Researcher: The target is a TonB C-terminal domain-containing protein from Accumulibacter sp.

Target sequence: MADEPDILDGYLPTNELTVPPTPESPIVILPPEHPDWMQFKGHVTLVLYIGESGVIDKIHPENSNLPASIEKLAIDTFQNARMRAGERNGQPRKAKMKILVEFEAL

Starting nanobody, numbered sequentially: EVQLVESGGGLVQPGGSLRLSCAASGVTSDNSIMGWFRQAPGKGREFVATHVSVGSTGRTNYADSVKGRFTISRDNAGNSVYLQMNSLRAEDTAVYYCLFLELDLFNLRPSLKYWGQGTQVTVSS

Predicted starting complex, target first:
């Protein structure tokens, strides 16, 4: 079975881009209906792998202290987001970027 | 920057009613939570009621201790939230805080939340 390193090859970190990826529209987190999450505090860093078209190809969570359901909410929120692709010297490039998503207790 | 102005607190007899108001200014998004929390002396802050607005829909939640007595409502045009408090009891005595929580992730930043300064509600004979 072939390994999968090629799917992640060529994604430039944002410090190698002249224009970072940006969302084309607001990204909205819809909280769960049960109010207990409002007293929860936690975070996750999402590593977004964004193609040259602005489609998010993969999301990898790291450094998470969220319950699994809340982590999934964070991932799903970004999964269908549309991004303007990152650029290097005027050319669209595949990019990876890290986003800190924080939930603070209310 | 969002700013919250609360009003409507005061002293009331048991069984009485009060209406709290909170007006938000500086709002730039259509997607947010507004609501009320309270804190009695010597206790932690307690959830009272929230109104979640995303797009054209709204969703309300209440603490079990206030269901049937309190009603939250929201004027989206004015970015104001209200708490109608009926059948008040001594245990409702607390400082009531307005909450505004931004649900849009602008520039991929964390959600922003804002609290008011609080308004005192005292239910006493």

Modeller: Every structure and effect on binding here comes from computation rather than experiment.

Researcher: The first design carries p.Thr50Arg, p.Leu99Val and p.Asp104Trp. Binder Thr50 touches target Met38, Leu99 touches target Leu106, and Asp104 grazes target Pro26, Ile27 and Val28.

Modeller: Predicted binding weakens, and no reliable pose emerges. Arginine may fit poorly against nonpolar Met38, though any of the mutations could be responsible.

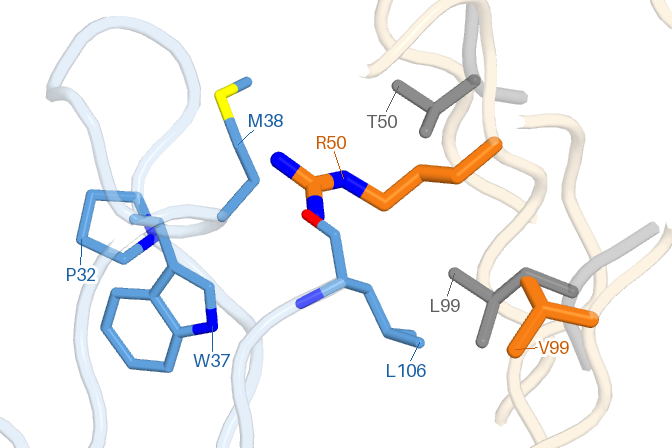
Mutations p.Thr50Arg and p.Leu99Val near Trp37, Met38 and Leu106, with old side chains gray, new ones orange and target residues blue. Dashes in these pictures mark polar contacts in a single prediction; some don't hold up in repeat predictions, and the text doesn't count them.

Researcher: The template is still the starting nanobody. What about p.Arg59Tyr, p.Leu99Phe and p.Leu105Pro? Arg59 hydrogen-bonds to the target's Pro31 backbone and touches its Glu33. Leu105 pairs backbones with target Ile27 and contacts Ile29 and Phe78.

Modeller: This design is less likely to bind, by the model. Its placement is uncertain, but proline lacks an amide hydrogen and could disrupt the backbone pairing.

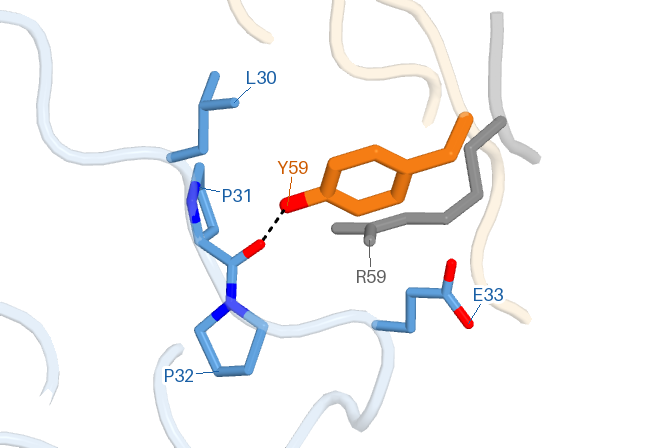
Mutation p.Arg59Tyr beside target Pro31 and Glu33.

Researcher: And p.Asn31Leu, p.Arg59Met and p.Leu101Tyr? Asn31 rests on target Val28, and Leu101 on target Trp37 and Leu106.

Modeller: They are predicted to weaken binding, leaving no dependable pose. One possible cost is that methionine cannot supply arginine's hydrogen bond.

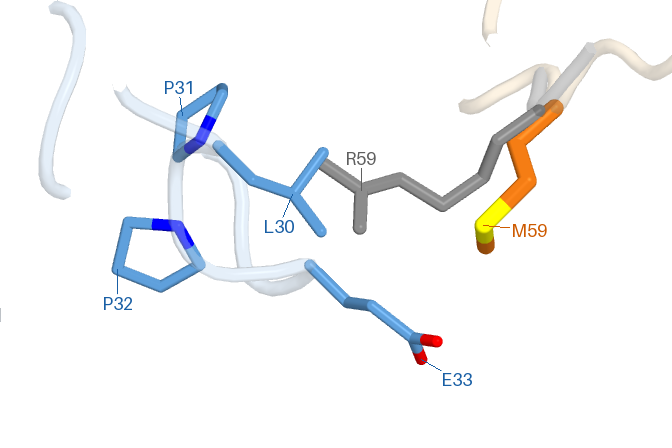
Mutation p.Arg59Met, overlaid on the template's pose, near target Pro31 and Glu33.

Researcher: Take p.Asp104Met with p.Leu105Arg, both in the CDR3 stretch beside target Ile27.

Modeller: Modelled binding falls, and the geometry is unresolved. A charge may be unwelcome next to the target's hydrophobic Ile29 and Phe78.

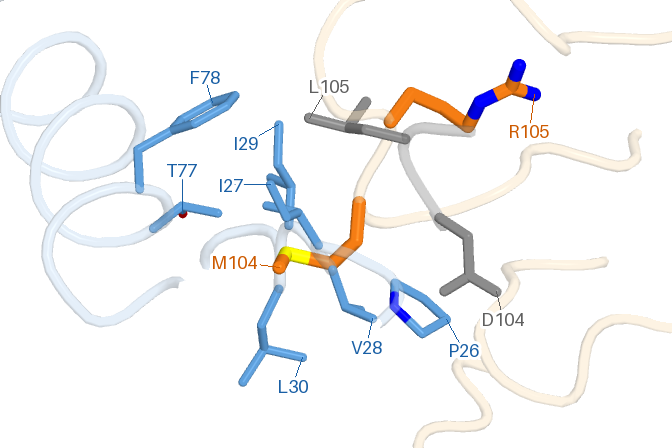
Mutations p.Asp104Met and p.Leu105Arg, overlaid on the template's pose, near target Ile27, Ile29 and Phe78.

Researcher: How about p.Asn31Gln, p.Leu108Pro and p.Lys113Pro? Leu108 has no stable contact, while Lys113 hydrogen-bonds to the target's Ala105 backbone and touches its Leu106.

Modeller: Binding is predicted to weaken, with no trustworthy pose. Two new prolines might distort CDR3, but their effects cannot be separated.

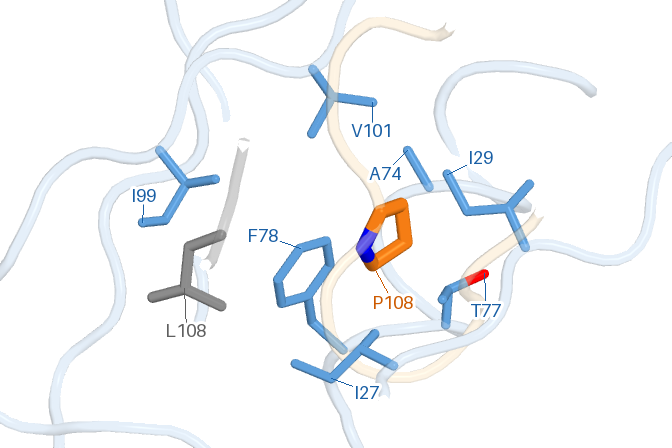
Mutation p.Leu108Pro, overlaid on the template's pose, with target Ile27, Phe78 and Ile99.

Researcher: Suppose p.Leu105Asn replaces the leucine facing target Ile29 and Phe78, and p.Leu108Phe the uninvolved one.

Modeller: Predicted binding is about the same, so the template stays. Asn105 loses the backbone pairing and touches target Pro26, while Phe108 reaches target Ile27, Phe78, Ile99 and Val101. The ring may compensate by covering that hydrophobic surface.

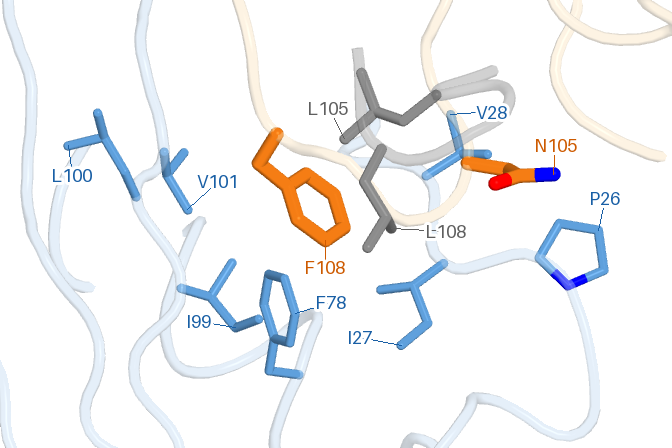
Mutations p.Leu105Asn and p.Leu108Phe, with the old binder overlaid on the new pose, near target Pro26, Ile27 and Phe78.

Researcher: What of p.Thr50Met and p.Lys113Arg, at the contacts with target Met38 and Ala105?

Modeller: The model makes binding less likely and settles on no pose. Arginine keeps the charge but changes its shape, and methionine may crowd Met38.

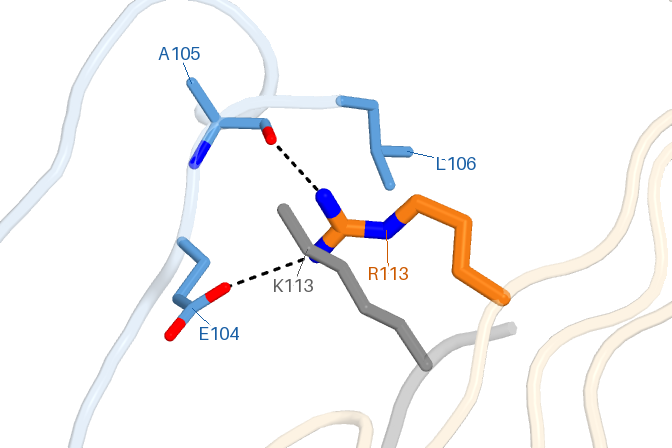
Mutation p.Lys113Arg near target Glu104, Ala105 and Leu106.

Researcher: And p.Thr50Met with p.Asp104Trp, which only skims target Pro26 to Val28 as aspartate?

Modeller: Again, weaker predicted binding and no clear pose. Every larger residue at binder position 50 has accompanied a loss, suggesting limited room, though none is tested alone.

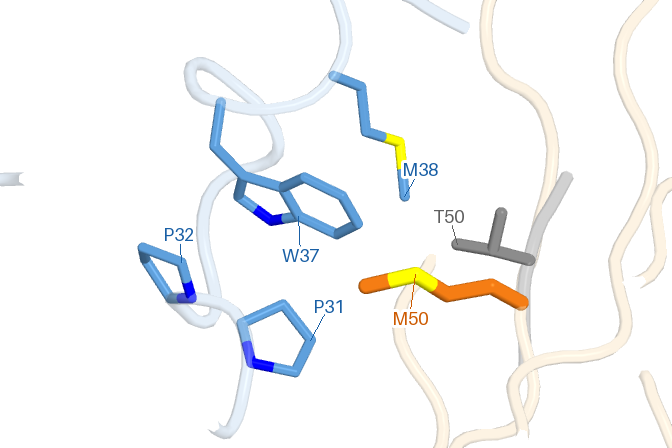
Mutation p.Thr50Met near target Trp37 and Met38.

Researcher: Next come p.Leu108Val, at a position without lasting contacts, and p.Lys113Ile, beside target Ala105 and Leu106.

Modeller: The pair is predicted to weaken binding. Isoleucine's side chain cannot hydrogen-bond, but without a credible pose the cause stays open.

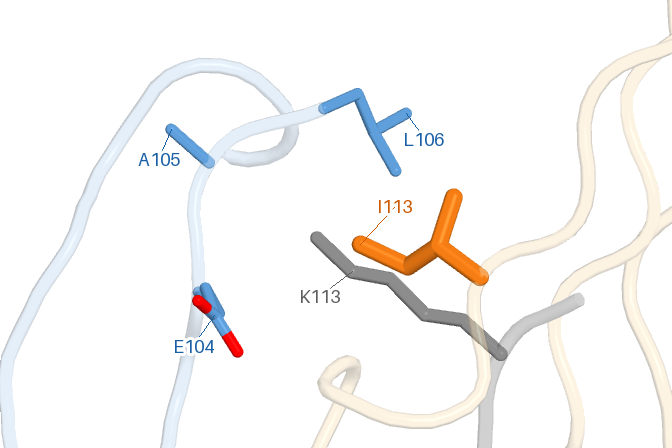
Mutation p.Lys113Ile beside target Ala105 and Leu106.

Researcher: Consider p.Ile33Leu, p.Leu105Val and p.Leu112Lys. Ile33 lies against target Trp37, Leu105 pairs with target Ile27, and Leu112 makes no consistent contact.

Modeller: These are predicted to strengthen binding greatly, and this design becomes the template. Leu33 retains Trp37, and Lys112 stays free. Val105 keeps the pairing and nestles against target Ile27 as well as Ile29 and Phe78. Binder Val52 gains target Pro31, while Lys113 leaves target Leu106. Valine favors extended backbones, which may help, but the credit is shared.

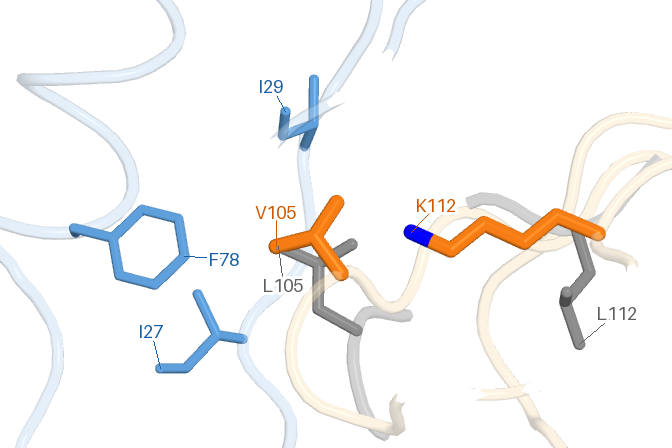
Mutations p.Leu105Val and p.Leu112Lys with target Ile27, Ile29 and Phe78.

Researcher: On that template, what do p.Thr57Ile and p.Glu102Ser do? Neither old residue holds a contact.

Modeller: Modelled binding strengthens, and both carry forward. Ile57 brushes target Leu30, while Ser102 stays clear. Extra nonpolar contact may help, although so light a touch explains little.

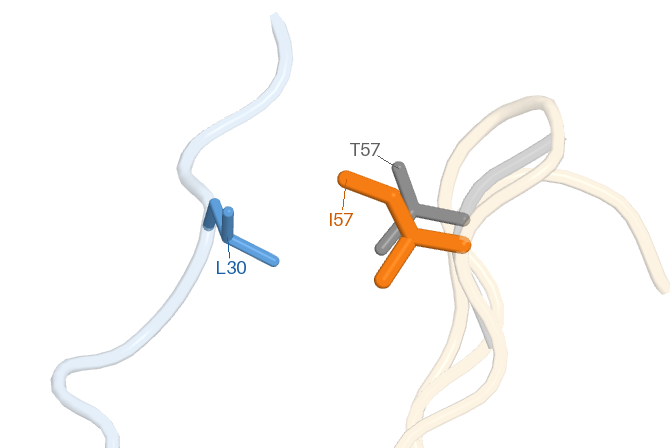
Mutation p.Thr57Ile beside target Leu30.

Researcher: What about p.Asn31Pro, p.Arg59His and p.Phe106Val? Asn31 meets target Val28, Arg59 spans target Leu30, Pro31 and Glu33, and Phe106 sits among target Pro23, Ile27, Met83, Met97 and Ile99.

Modeller: The design is far less likely to bind, by the model, and has no reliable pose. Valine probably underfills that hydrophobic pocket, and histidine lacks arginine's reach.

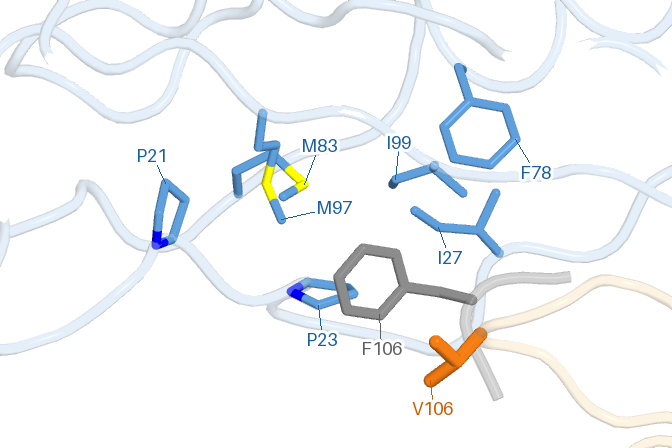
Mutation p.Phe106Val among target Pro23, Ile27, Met83, Met97 and Ile99.

Researcher: And p.Gly58Arg with p.Leu108Pro, where neither old residue steadily touches the target?

Modeller: They are predicted to strengthen binding, giving a new template. Neither new residue makes a stable contact, but binder Arg59 gains a salt bridge to target Glu33. The benefit may come indirectly, through loop shape. Pro108 also appeared in an earlier loss, so context seems to matter.

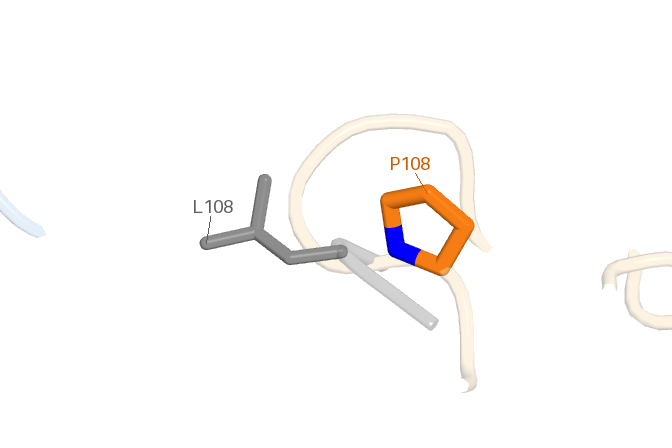
Mutation p.Leu108Pro, with no target residue close enough to draw.

Researcher: Then p.Arg59Asn and p.Asp104Gly alter that salt-bridging arginine and the aspartate skimming target Pro26 to Val28.

Modeller: Predicted binding drops sharply. Asn59 still touches target Glu33 but loses the salt bridge, the Pro31 hydrogen bond and Leu30. Gly104 barely reaches target Ile27 and Val28. Binder Leu103 loses its packing against target Ile29, though Val52 picks up Pro31. Asparagine is probably too short, and glycine may loosen CDR3.

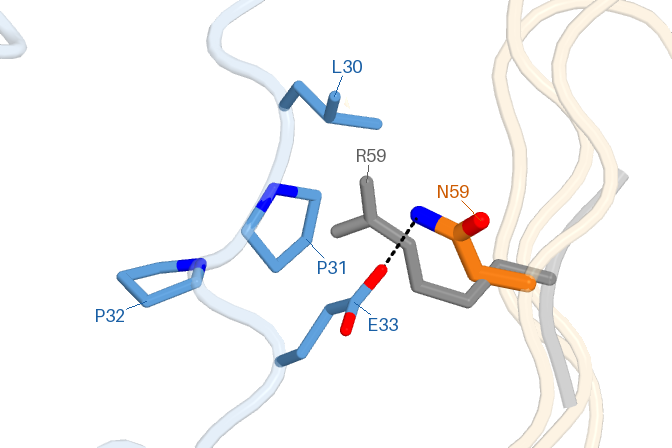
Mutation p.Arg59Asn near target Leu30, Pro31 and Glu33.

Researcher: How do p.Phe106Trp and p.Lys112Asn fare? Phe106 occupies the hydrophobic pocket, and Lys112 now grazes target Glu102.

Modeller: Expected binding is essentially unchanged, and the template stands. Trp106 keeps the pocket contacts and adds target Phe78, while Asn112 holds none. The pocket apparently accepts either ring.

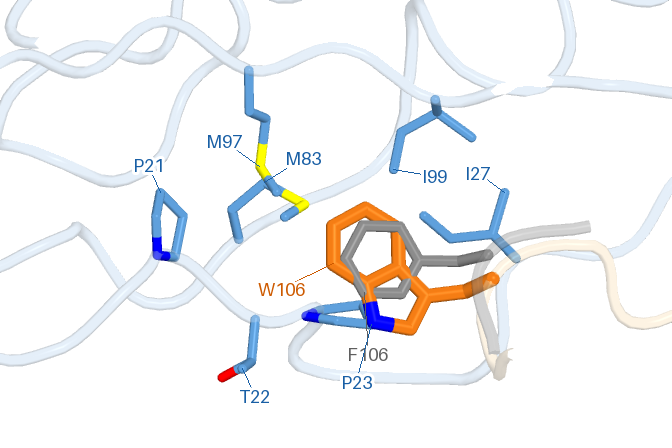
Mutation p.Phe106Trp among target Pro23, Ile27, Met83, Met97 and Ile99.

Researcher: Now p.Asn31Val, p.Leu33Ala and p.Asp104Leu. Asn31 and Asp104 both border target Val28, and Leu33 leans on target Trp37.

Modeller: A large weakening of binding is predicted, with no settled pose. Alanine may leave Trp37 uncovered, though the other mutations could contribute.

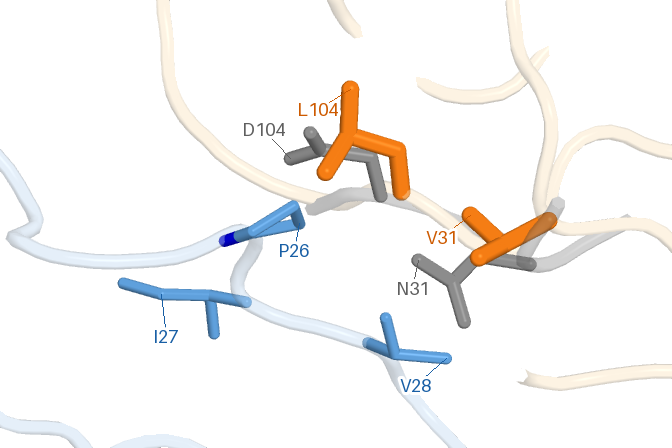
Mutations p.Asp104Leu and p.Asn31Val near target Pro26, Ile27 and Val28.

Researcher: What about p.Ile57Val and p.Lys113Asn? In this template, Ile57 rests on target Leu30 and Lys113 forms a salt bridge with target Glu104.

Modeller: The model finds binding about as likely, so neither is kept. Val57 only grazes Leu30, and Asn113 trades the salt bridge for contact with target Leu106. That bridge appears dispensable here.

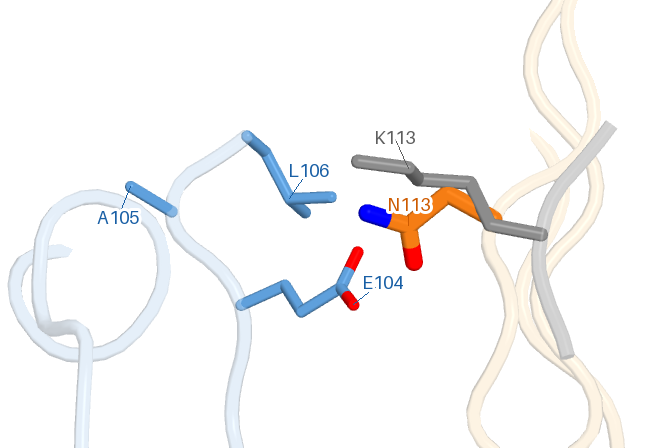
Mutation p.Lys113Asn near target Glu104 and Leu106.

Researcher: And p.Leu99Val, p.Leu101Gly and p.Asp104Asn? The leucines touch target Leu106 and Trp37, respectively, and Asp104 skims target Pro26 to Val28.

Modeller: They are predicted to weaken binding greatly. Val99 scarcely reaches Leu106, Gly101 loses Trp37, and Asn104 keeps its faint contacts. Binder Leu103 stops packing against target Ile29, while Lys113 gains packing and a backbone hydrogen bond with target Glu104. Lost hydrophobic coverage is the likeliest cost.

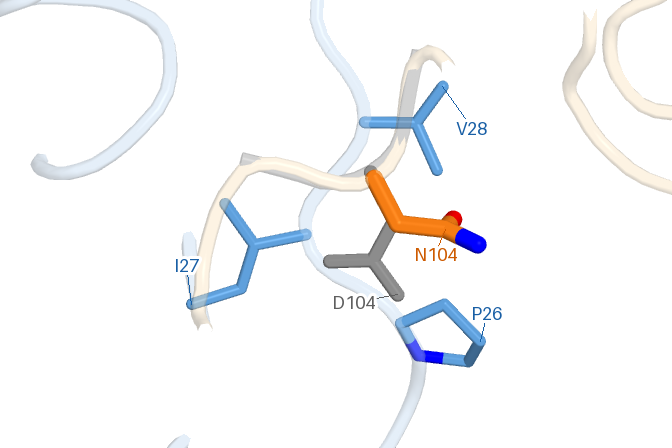
Mutation p.Asp104Asn beside target Pro26, Ile27 and Val28.

Researcher: Which design is best overall?

Modeller: The template carrying p.Ile33Leu, p.Thr57Ile, p.Gly58Arg, p.Glu102Ser, p.Leu105Val, p.Leu108Pro and p.Leu112Lys. It is predicted to bind far better than the start, with a confidently modelled interface.

Its sequence is: EVQLVESGGGLVQPGGSLRLSCAASGVTSDNSLMGWFRQAPGKGREFVATHVSVGSIRRTNYADSVKGRFTISRDNAGNSVYLQMNSLRAEDTAVYYCLFLSLDVFNPRPSKKYWGQGTQVTVSS

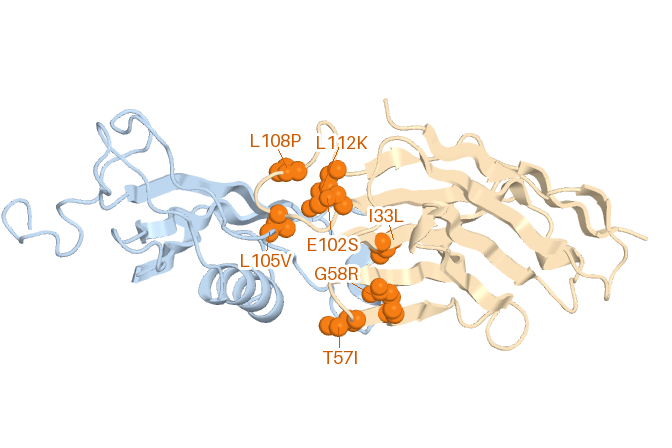
The final complex, with the target pale blue, the binder pale orange and mutated side chains as orange spheres.

Researcher: So what does this target want from a binder?

Modeller: The predictions favor a CDR3 that pairs backbones with the target, Leu103 to Ile29 and Val105 to Ile27, followed by an aromatic residue at 106 in the pocket around target Met83, Met97 and Ile99. They favor leucines at binder positions 33 and 101 against target Trp37 and at 99 against target Leu106, with framework Phe37 and Phe47 covering target Leu106 and Met38. In CDR2, they favor small Thr50, nonpolar residues beside target Leu30, and a long, positive Arg59 reaching target Pro31 and Glu33.

They argue against proline or arginine at 105, bulk at 50, shrinking the hydrophobic anchors and replacing Arg59. Every design changing Asn31 or Asp104 also loses predicted binding, for reasons their modest contacts do not explain. Since mutations always come in groups, each preference remains an inference.